Variants of a minibinder against a bacterial flavodoxin-like protein

The binder covers a mixed surface on its target, a bacterial flavodoxin-like domain-containing protein. One target helix presents a row of hydrophobic side chains, another carries a cluster of arginines, and neighbouring loops and strands offer both nonpolar surface and backbone groups for hydrogen bonding. The binder has 64 residues, arranged as two helices and a C-terminal tail. All structures and binding changes described here are computational predictions, not experimental observations.

Target sequence: MNVLIAYYSNEGSTAKVAEGLAQATGGTIRQLVDKRTAGPGSIVAALLGLGTRLVGPDYDVSGRDVVVLITPVWAGSPTPAINTFIARAPLRDKRVFFVSVGISPTNPRAIARLERRLKGRGALVVGHQEVLGRRPKMSDPAKGKESQGPTQPDLTDEQLVASGTALAGTLETALASLVNEAWS

Starting binder sequence: MSKEEWEKQSKRMKKIQAKADYLESELIAKGIEGFTDEELKAITDMILDAVDSYLNYPEFPGVI

In silico complex, binder last:
């Protein structure tokens, strides 16, 4: 199976998930590089479904059996880099599986927005999975020392890679179900 | 951060998201040139609220 893994990562959680999936599938990694450093404008862009400018982007998905999109969840939304990829890549009739990496176990708003936008581009959405990422660091270290939100430990790089490895089975199941439904 | 403050900021972020959903829908439907003065104020207020939340409580936008 020819898998393309397109992802954006700011602090590194999503990169580790992508690494694990690539190891398990033999898939090709395509990192989306946002020309803009993550900041207040990035949050506003995510909230409003806007894109960003990418550095040296490659939108070619030809010959791929499935495109996997892996995005952090910012303010309940996919990131602007992922929004740009969805807007620019030729996704009509392409099988797409998408993954949210967030600080909450469920991300229903981000899932709904991803599905709507991908379907609006004519993509064949084959499924999705929600994965936990590490909590963001505070911009003021003194403020961040005591603030953890709900009590949970930070994920290790190994745990994030393992989450990505586990996605291979989820992806295979999603693709098998779609084929059966189409011919049943 | 106390549980109460955490819950307050989480609720704040959900309100920002709901406002953004409404404004995005209106922006797609009629473009920025079709916004009333009330809608222009609403988008400005949402932007300022989101920026304040990010600068003071970056863990709630979840920028990872």
């Amino acid at each position: 199976m020819n898998v393309l893994i397109a992802y954006y990562s700011n602090e590194g959680s999503t990169a580790k998930v992508a690494e694990g999936l690539a190891q398990a599938t033999g898939g090709t990694i395509r990192q989306l590089v946002d020309k803009r450093t993550a900041g207040p404008g990035s949050i506003v862009a995510a909230l409003l479904g806007l894109g960003t400018r990418l550095v040296g982007p490659d939108y070619d998905v030809s010959g791929r059996d499935v495109v996997v999109l892996i995005t952090p969840v910012w303010a309940g939304s996919p990131t602007p880099a992922i929004n740009t990829f969805i807007a620019r890549a030729p996704l009509r009739d392409k099988r797409v599986f998408f993954v949210s990496v967030g600080i909450s176990p469920t991300n229903p708003r981000a899932i709904a927005r991803l599905e709507r936008r991908l379907k609006g581009r004519g993509a064949l959405v084959v499924g999705h999975q929600e994965v936990l990422g590490r909590r963001p660091k505070m911009s003021d270290p003194a403020k961040g020392k005591e603030s953890q939100g709900p009590t949970q430990p930070d994920l290790t790089d190994e745990q994030l890679v393992a989450s990505g490895t586990a996605l291979a089975g989820t992806l295979e199941t999603a693709l098998a179900s779609l084929v059966n439904e189409a011919w049943s | 951060m106390s549980k109460e403050e955490w819950e307050k900021q989480s609720k704040r972020m959900k309100k920002i998201q709901a406002k953004a959903d409404y404004l995005e829908s209106e922006l797609i439907a009629k473009g920025i040139e079709g916004f009333t003065d009330e809608e222009l104020k609403a988008i400005t207020d949402m932007i300022l609220d989101a920026v304040d939340s990010y600068l003071n409580y970056p863990e709630f936008p979840g920028v990872i």

At the start, the binder's first helix lies against target Leu47, Leu48, Ala75 and the arginines. Its second helix follows the target from Gly39 to Leu48, and its tail reaches target Trp74, Val101 and Pro136. Every swap is made in the binder, and each design is compared with the working design, the best one up to that point.

The first design carries I43L, and the predicted gain is large. Binder position 43 lies on the second helix, where isoleucine and leucine alike only graze target Leu48. Leucine generally suits a helix better than the beta-branched isoleucine, which may help, but the contacts do not explain so large an effect. This becomes the working design.

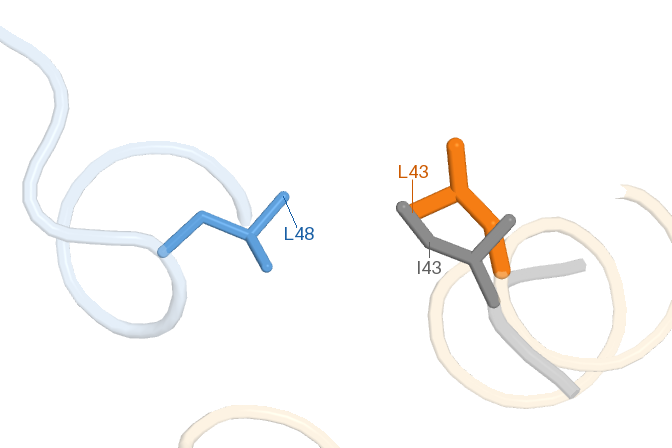
The I43L swap beside target Leu48, with the old side chain in gray, the new one in orange and the target in blue. In every panel, a dashed line is a polar contact in that particular model; the discussion ignores those that don't recur across predictions.

With Y54R/L55F, predicted affinity falls sharply. On the second helix, Tyr54 rests against target Gly39, Pro40 and Ile43, while Leu55 brushes Pro40. The variant cannot be placed reliably, so its contacts are unknown. Trading an aromatic ring for a charge on this nonpolar patch is a plausible cause, though the bulkier Phe55 may contribute. Neither swap is kept.

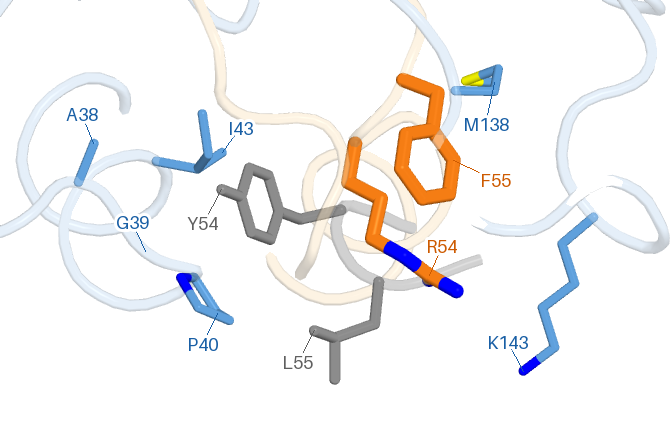
Y54R/L55F, with target residues including Gly39, Pro40 and Ile43.

N56M/E59S gives a large predicted loss. Asn56, on the second helix, has no lasting contact with the target, and Glu59, in the tail, lies against target Met138. The modelled binding position is again uncertain. A short serine might give up the Met138 contact, but the cause remains unclear, and the working design stands.

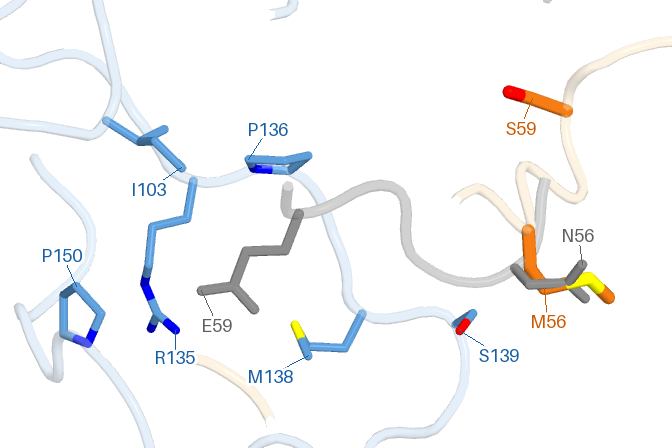
N56M/E59S overlaid on the working design's pose, with target residues including Pro136 and Met138.

For L27W/L43F, the predicted effect is strongly negative. Both binder leucines, one on each helix, sit at the edge of target Leu48. After the swaps, Phe43 presses against Leu48, Trp27 has no regular partner, and binder Glu24 loses its own contact with Leu48. The aromatic rings may crowd this region, although their effects cannot be separated. Both leucines stay.

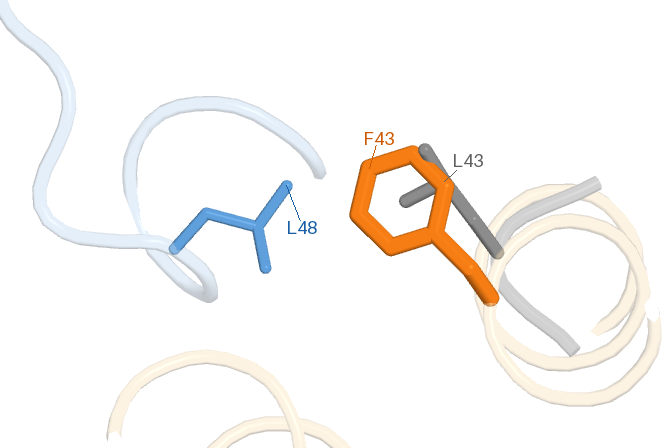
L43F beside target Leu48.

Predicted binding is improved by W6Y/P61F. In the tail, Phe61 keeps the proline's contact with target Ile43 and its backbone hydrogen bond to target Ala75, and adds packing against Ala75, which binder Gln17 gives up. On the first helix, Tyr6 loses the contacts that tryptophan makes with target Gln148, Gly149 and Pro150. Those contacts therefore look dispensable, and fuller coverage of Ala75 may explain the gain, but neither swap is tested alone. Both enter the working design.

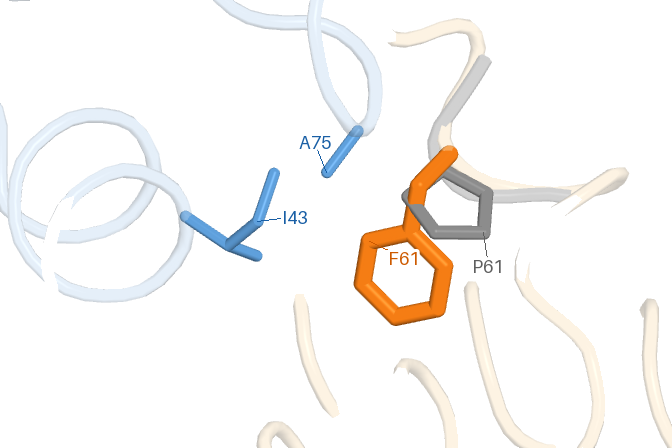
P61F with target Ile43 and Ala75.

D49E leaves predicted binding essentially unchanged. This second-helix position makes no persistent target contact with either side chain, and the swap preserves the negative charge while adding only a methylene group. The working design keeps Asp49.

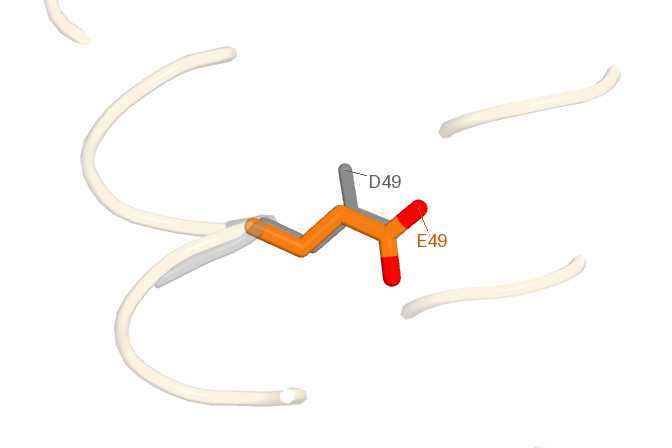
D49E, with no target residue near enough to be drawn.

The design with A20Q/V63L shows a large predicted loss. Ala20, on the first helix, sits against target Leu47. Glutamine keeps that contact, reaches target Arg113, and hydrogen bonds to target Ser77 and the Leu47 backbone. In the tail, Leu63 retains valine's contacts with target Ile43 and Trp74 and adds a backbone hydrogen bond to target Asn10, while its neighbours also gain contacts. However, binder Ile16 comes away from Leu47, and binder Glu24 and Met46 from target Leu48. The longer residue at position 20 may lift the helices off these leucines, at a cost that new hydrogen bonds do not repay. The pair is dropped.

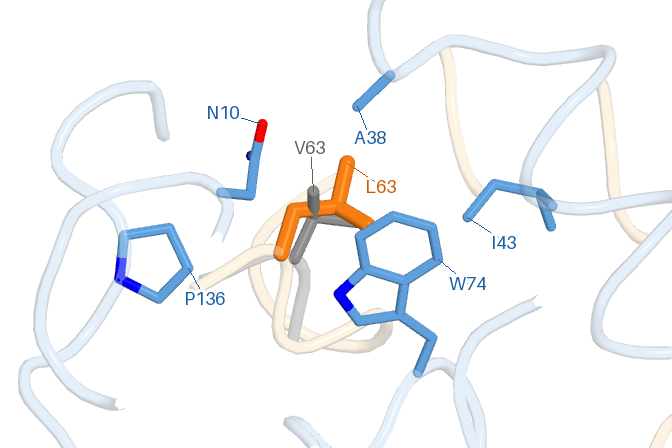
V63L among target residues including Asn10, Ile43 and Trp74.

With I16M/E24S, predicted binding is reduced. Both positions are on the first helix, where Met16 meets target Leu47 just as isoleucine does. Ser24 still touches target Leu48, but a hydrogen bond to target Arg113 replaces glutamate's salt bridges with Arg113 and Arg117. The binder also shifts, rearranging its tail contacts around target Trp74 and losing the one with Val101. Lost charge pairing is a likely contributor, though the methionine may matter too. Neither swap is carried forward.

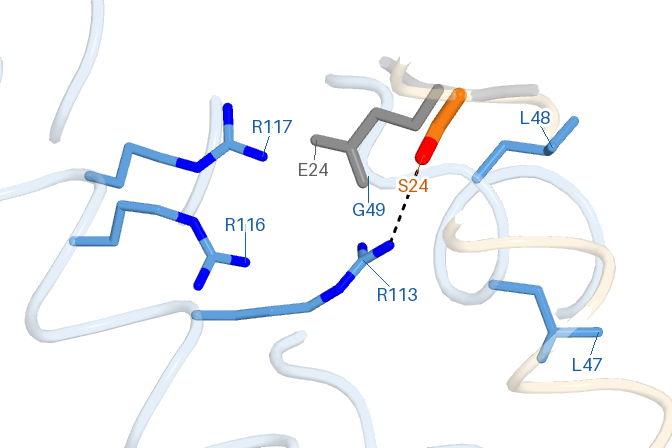
E24S with target residues including Leu48, Arg113, Arg116 and Arg117.

The predicted effect of V51W is about neutral. Valine, on the second helix, contacts target Pro40, and tryptophan extends that contact to Gly41. There seems to be room for a large ring here but little benefit from it, so Val51 remains.

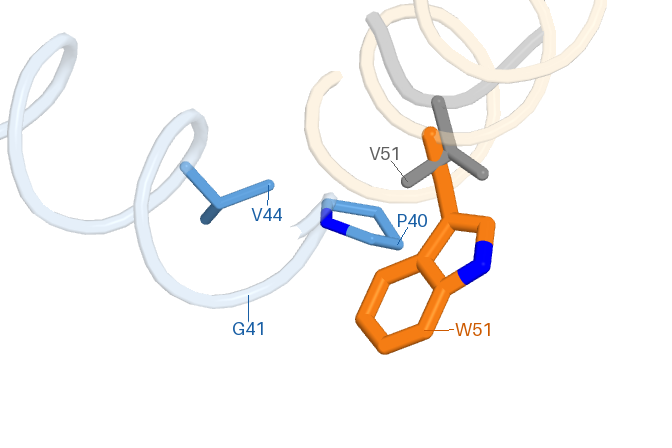
V51W with target Pro40, Gly41 and Val44.

Q17F/E24L makes predicted affinity fall steeply. On the first helix, Gln17 hydrogen bonds to the backbone of target Ala75. Phenylalanine lies against target Leu47, Ala75 and Arg109, but its ring cannot make that bond. Leu24 stays on target Leu48 and forfeits the salt bridges. Binder Met13 and Ile16 also lose their contacts, although binder Leu55 gains one with target Pro40. The result suggests that extra hydrophobic surface is a poor substitute for polar pairing here. The working design is retained.

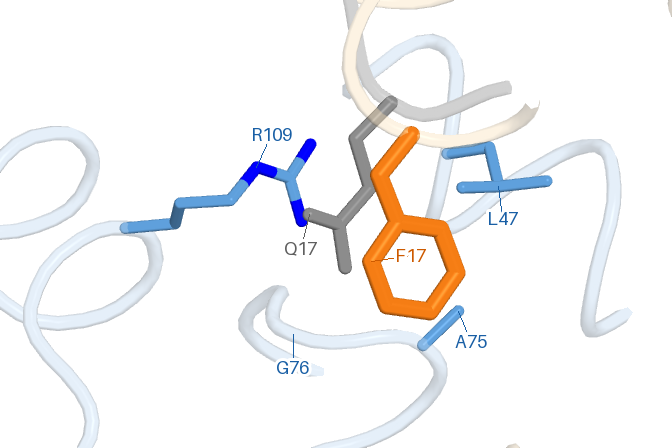
Q17F with target Leu47, Ala75, Gly76 and Arg109.

Predicted binding is greatly reduced by P58W/I64Y. In the tail, Trp58 reaches target Pro136 and Met138, where proline has no stable contact. The terminal Ile64 nestles among target Glu11, Val101, Gly102 and Pro136 and shares a backbone hydrogen bond with Asn10. Tyrosine gives up Asn10, Glu11 and Val101 in exchange for target Pro72 and Ile103, hydrogen bonding to the latter's backbone. Binder Phe61 also leaves target Ile43. The larger residues may together pull the tail out of a better fit, and both are set aside.

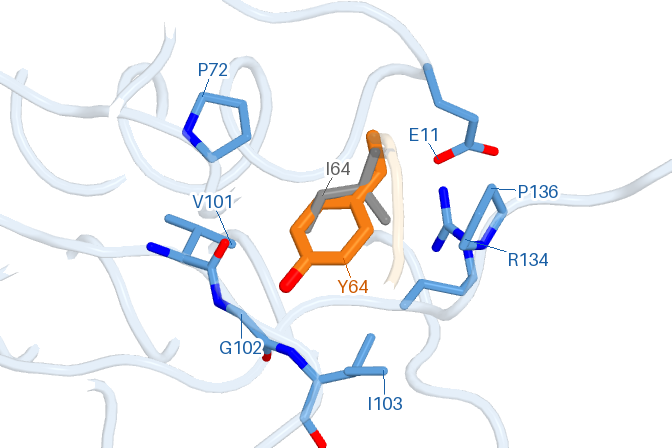
I64Y among target residues including Glu11, Pro72, Val101, Ile103 and Pro136.

With M13L/F60V, predicted affinity rises. Leu13, on the first helix, contacts target Ala75 as methionine does, and tail position 60 has no consistent target contact before or after. Elsewhere, binder Leu55 settles onto target Pro40 and binder Ile64 reaches target Gly133. The benefit may come indirectly from better seating of the binder, since contacts at the swapped positions do not account for it. Both swaps join the working design.

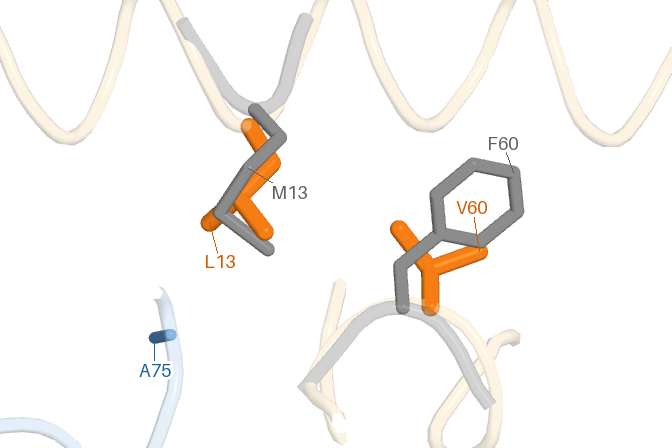
M13L/F60V with target Ala75.

E24L/F61A has a strongly negative predicted effect. Glu24 in the working design lies against target Leu48 and pairs with target Arg113, Arg116 and Arg117, whereas leucine only skims Leu48 and Arg113. Ala61 preserves the backbone hydrogen bond to target Ala75 but loses the ring's packing against Ile43 and Ala75. New packing by binder Gln17 and Asp21 apparently does not compensate. Either swap could drive the loss, and neither is kept.

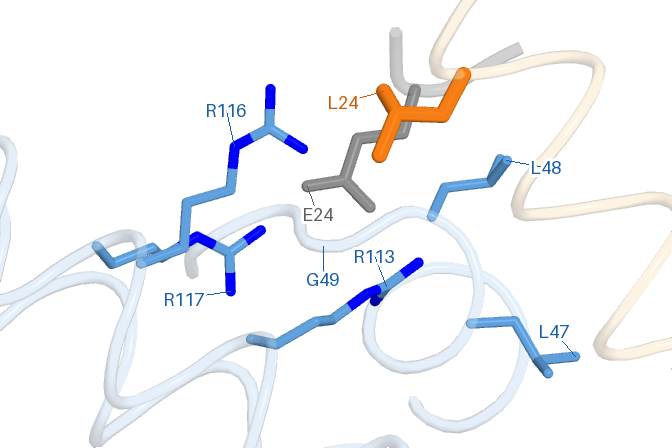
E24L with target residues including Leu48, Arg113, Arg116 and Arg117.

A large predicted loss follows I16M/A20V. Met16 maintains the contact with target Leu47, and Val20 touches Leu48 as well as Leu47. Binder Ile47 also gains contact with target Leu48, but binder Glu24 and Leu43 lose theirs, and the salt bridge from Glu24 to target Arg117 breaks. As with glutamine, added bulk at position 20 may disturb its neighbours. Met16 also appears in an earlier losing pair, however, so it may share responsibility. Ile16 and Ala20 stay.

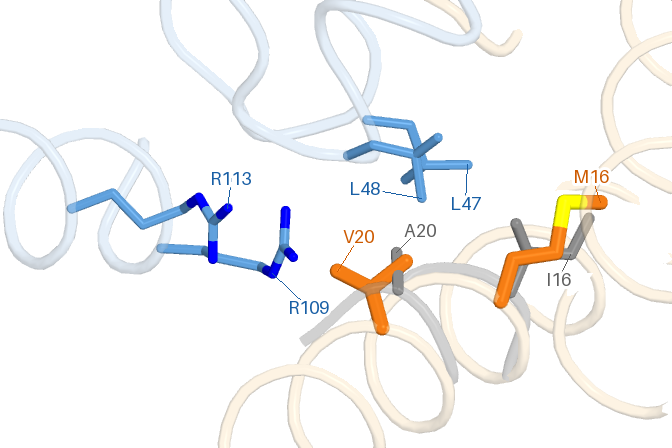
I16M/A20V with target Leu47, Leu48, Arg109 and Arg113.

For A20S/G62A, predicted affinity holds about level. Ser20 remains against target Leu47 and hydrogen bonds to its backbone and to target Arg109. In the tail, Ala62 rests on target Ile103, which glycine only brushes along with Val73 and Trp74, while binder Ile64 loses target Gly133. Serine seems small enough for position 20, but the added contacts bring no net predicted gain, and the pair is not adopted.

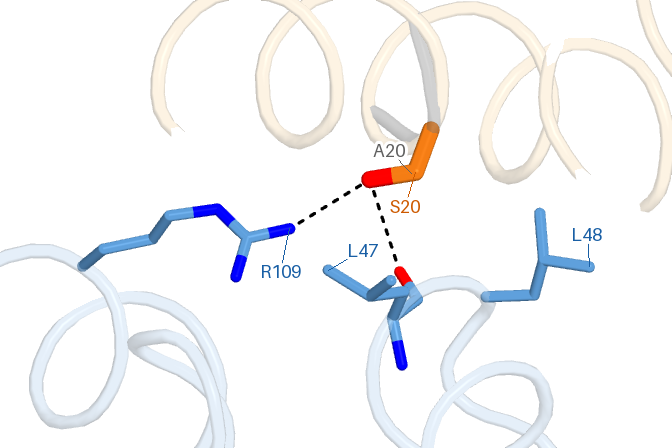
A20S with target Leu47, Leu48 and Arg109.

Predicted binding is roughly unchanged with S2D/D21G. Position 2, near the binder's N-terminus, does not engage the target in either form. On the first helix, Gly21 gives up aspartate's salt bridges with target Arg109 and Arg113, while binder Gln17 gains a backbone hydrogen bond to Arg109. These salt bridges may contribute little, or the new bond and the charge at position 2 may offset their loss. The working design stays as it is.

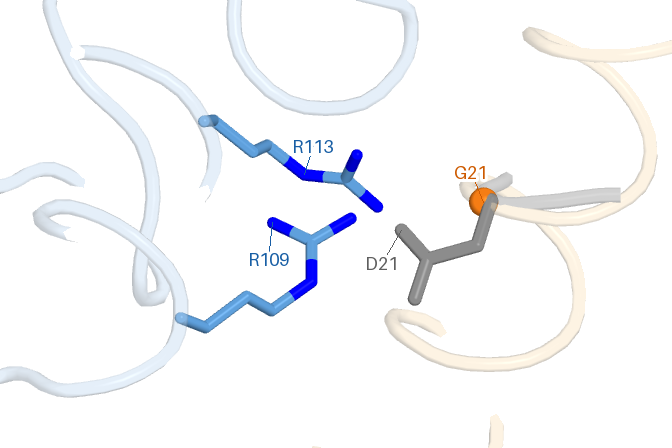
D21G with target Arg109 and Arg113.

The best design overall carries W6Y/M13L/I43L/F60V/P61F. It shows a large predicted gain over the start, and its interface is modelled with confidence.

Final binder sequence: MSKEEYEKQSKRLKKIQAKADYLESELIAKGIEGFTDEELKALTDMILDAVDSYLNYPEVFGVI

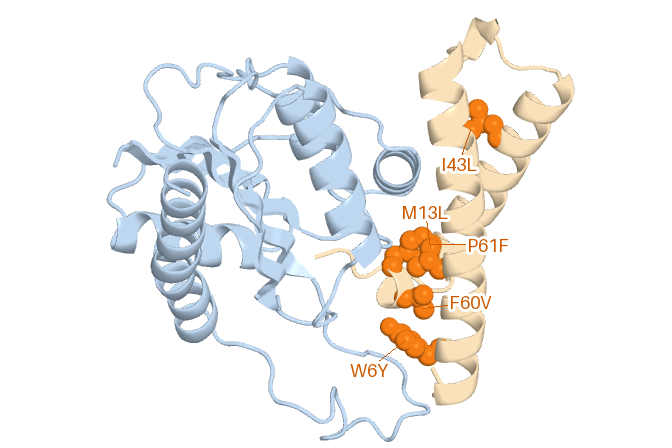
The whole final complex, with the target in pale blue, the binder in pale orange and the side chains that differ from the start as orange spheres.

Against this target, the predictions favor close nonpolar coverage of the hydrophobic helix. Binder Ile16 and Ala20 cover target Leu47, binder Leu43 and Met46 cover Leu48, and binder Ile47 meets Val44. Binder Val51, Tyr54 and Leu55 gather around target Pro40. Leucine at binder position 43 is the only improvement traced to a single swap, and position 20 appears to need a small residue, such as alanine or serine.

On the polar side, the predictions favor keeping binder Glu24 opposite the target's arginines and binder Gln17 on the backbone of target Ala75. Every design that replaces Glu24 fares worse, though always with a second swap present, while binder Asp21 looks more expendable. In the tail, the favored residues are hydrophobic: Phe61 against target Ile43 and Ala75, Val63 against Ile43 and Trp74, and Ile64 beside Val101 and Pro136.

The changes to avoid, all inferred from paired swaps, are added bulk at binder position 20, loss of the charge at 24, aromatic rings at 27 and 43 together, arginine in place of Tyr54, N56M with E59S, and large aromatics at 58 and 64 together. Added contacts alone are a poor guide, because several designs that make new ones while displacing existing packing are predicted to bind much more weakly.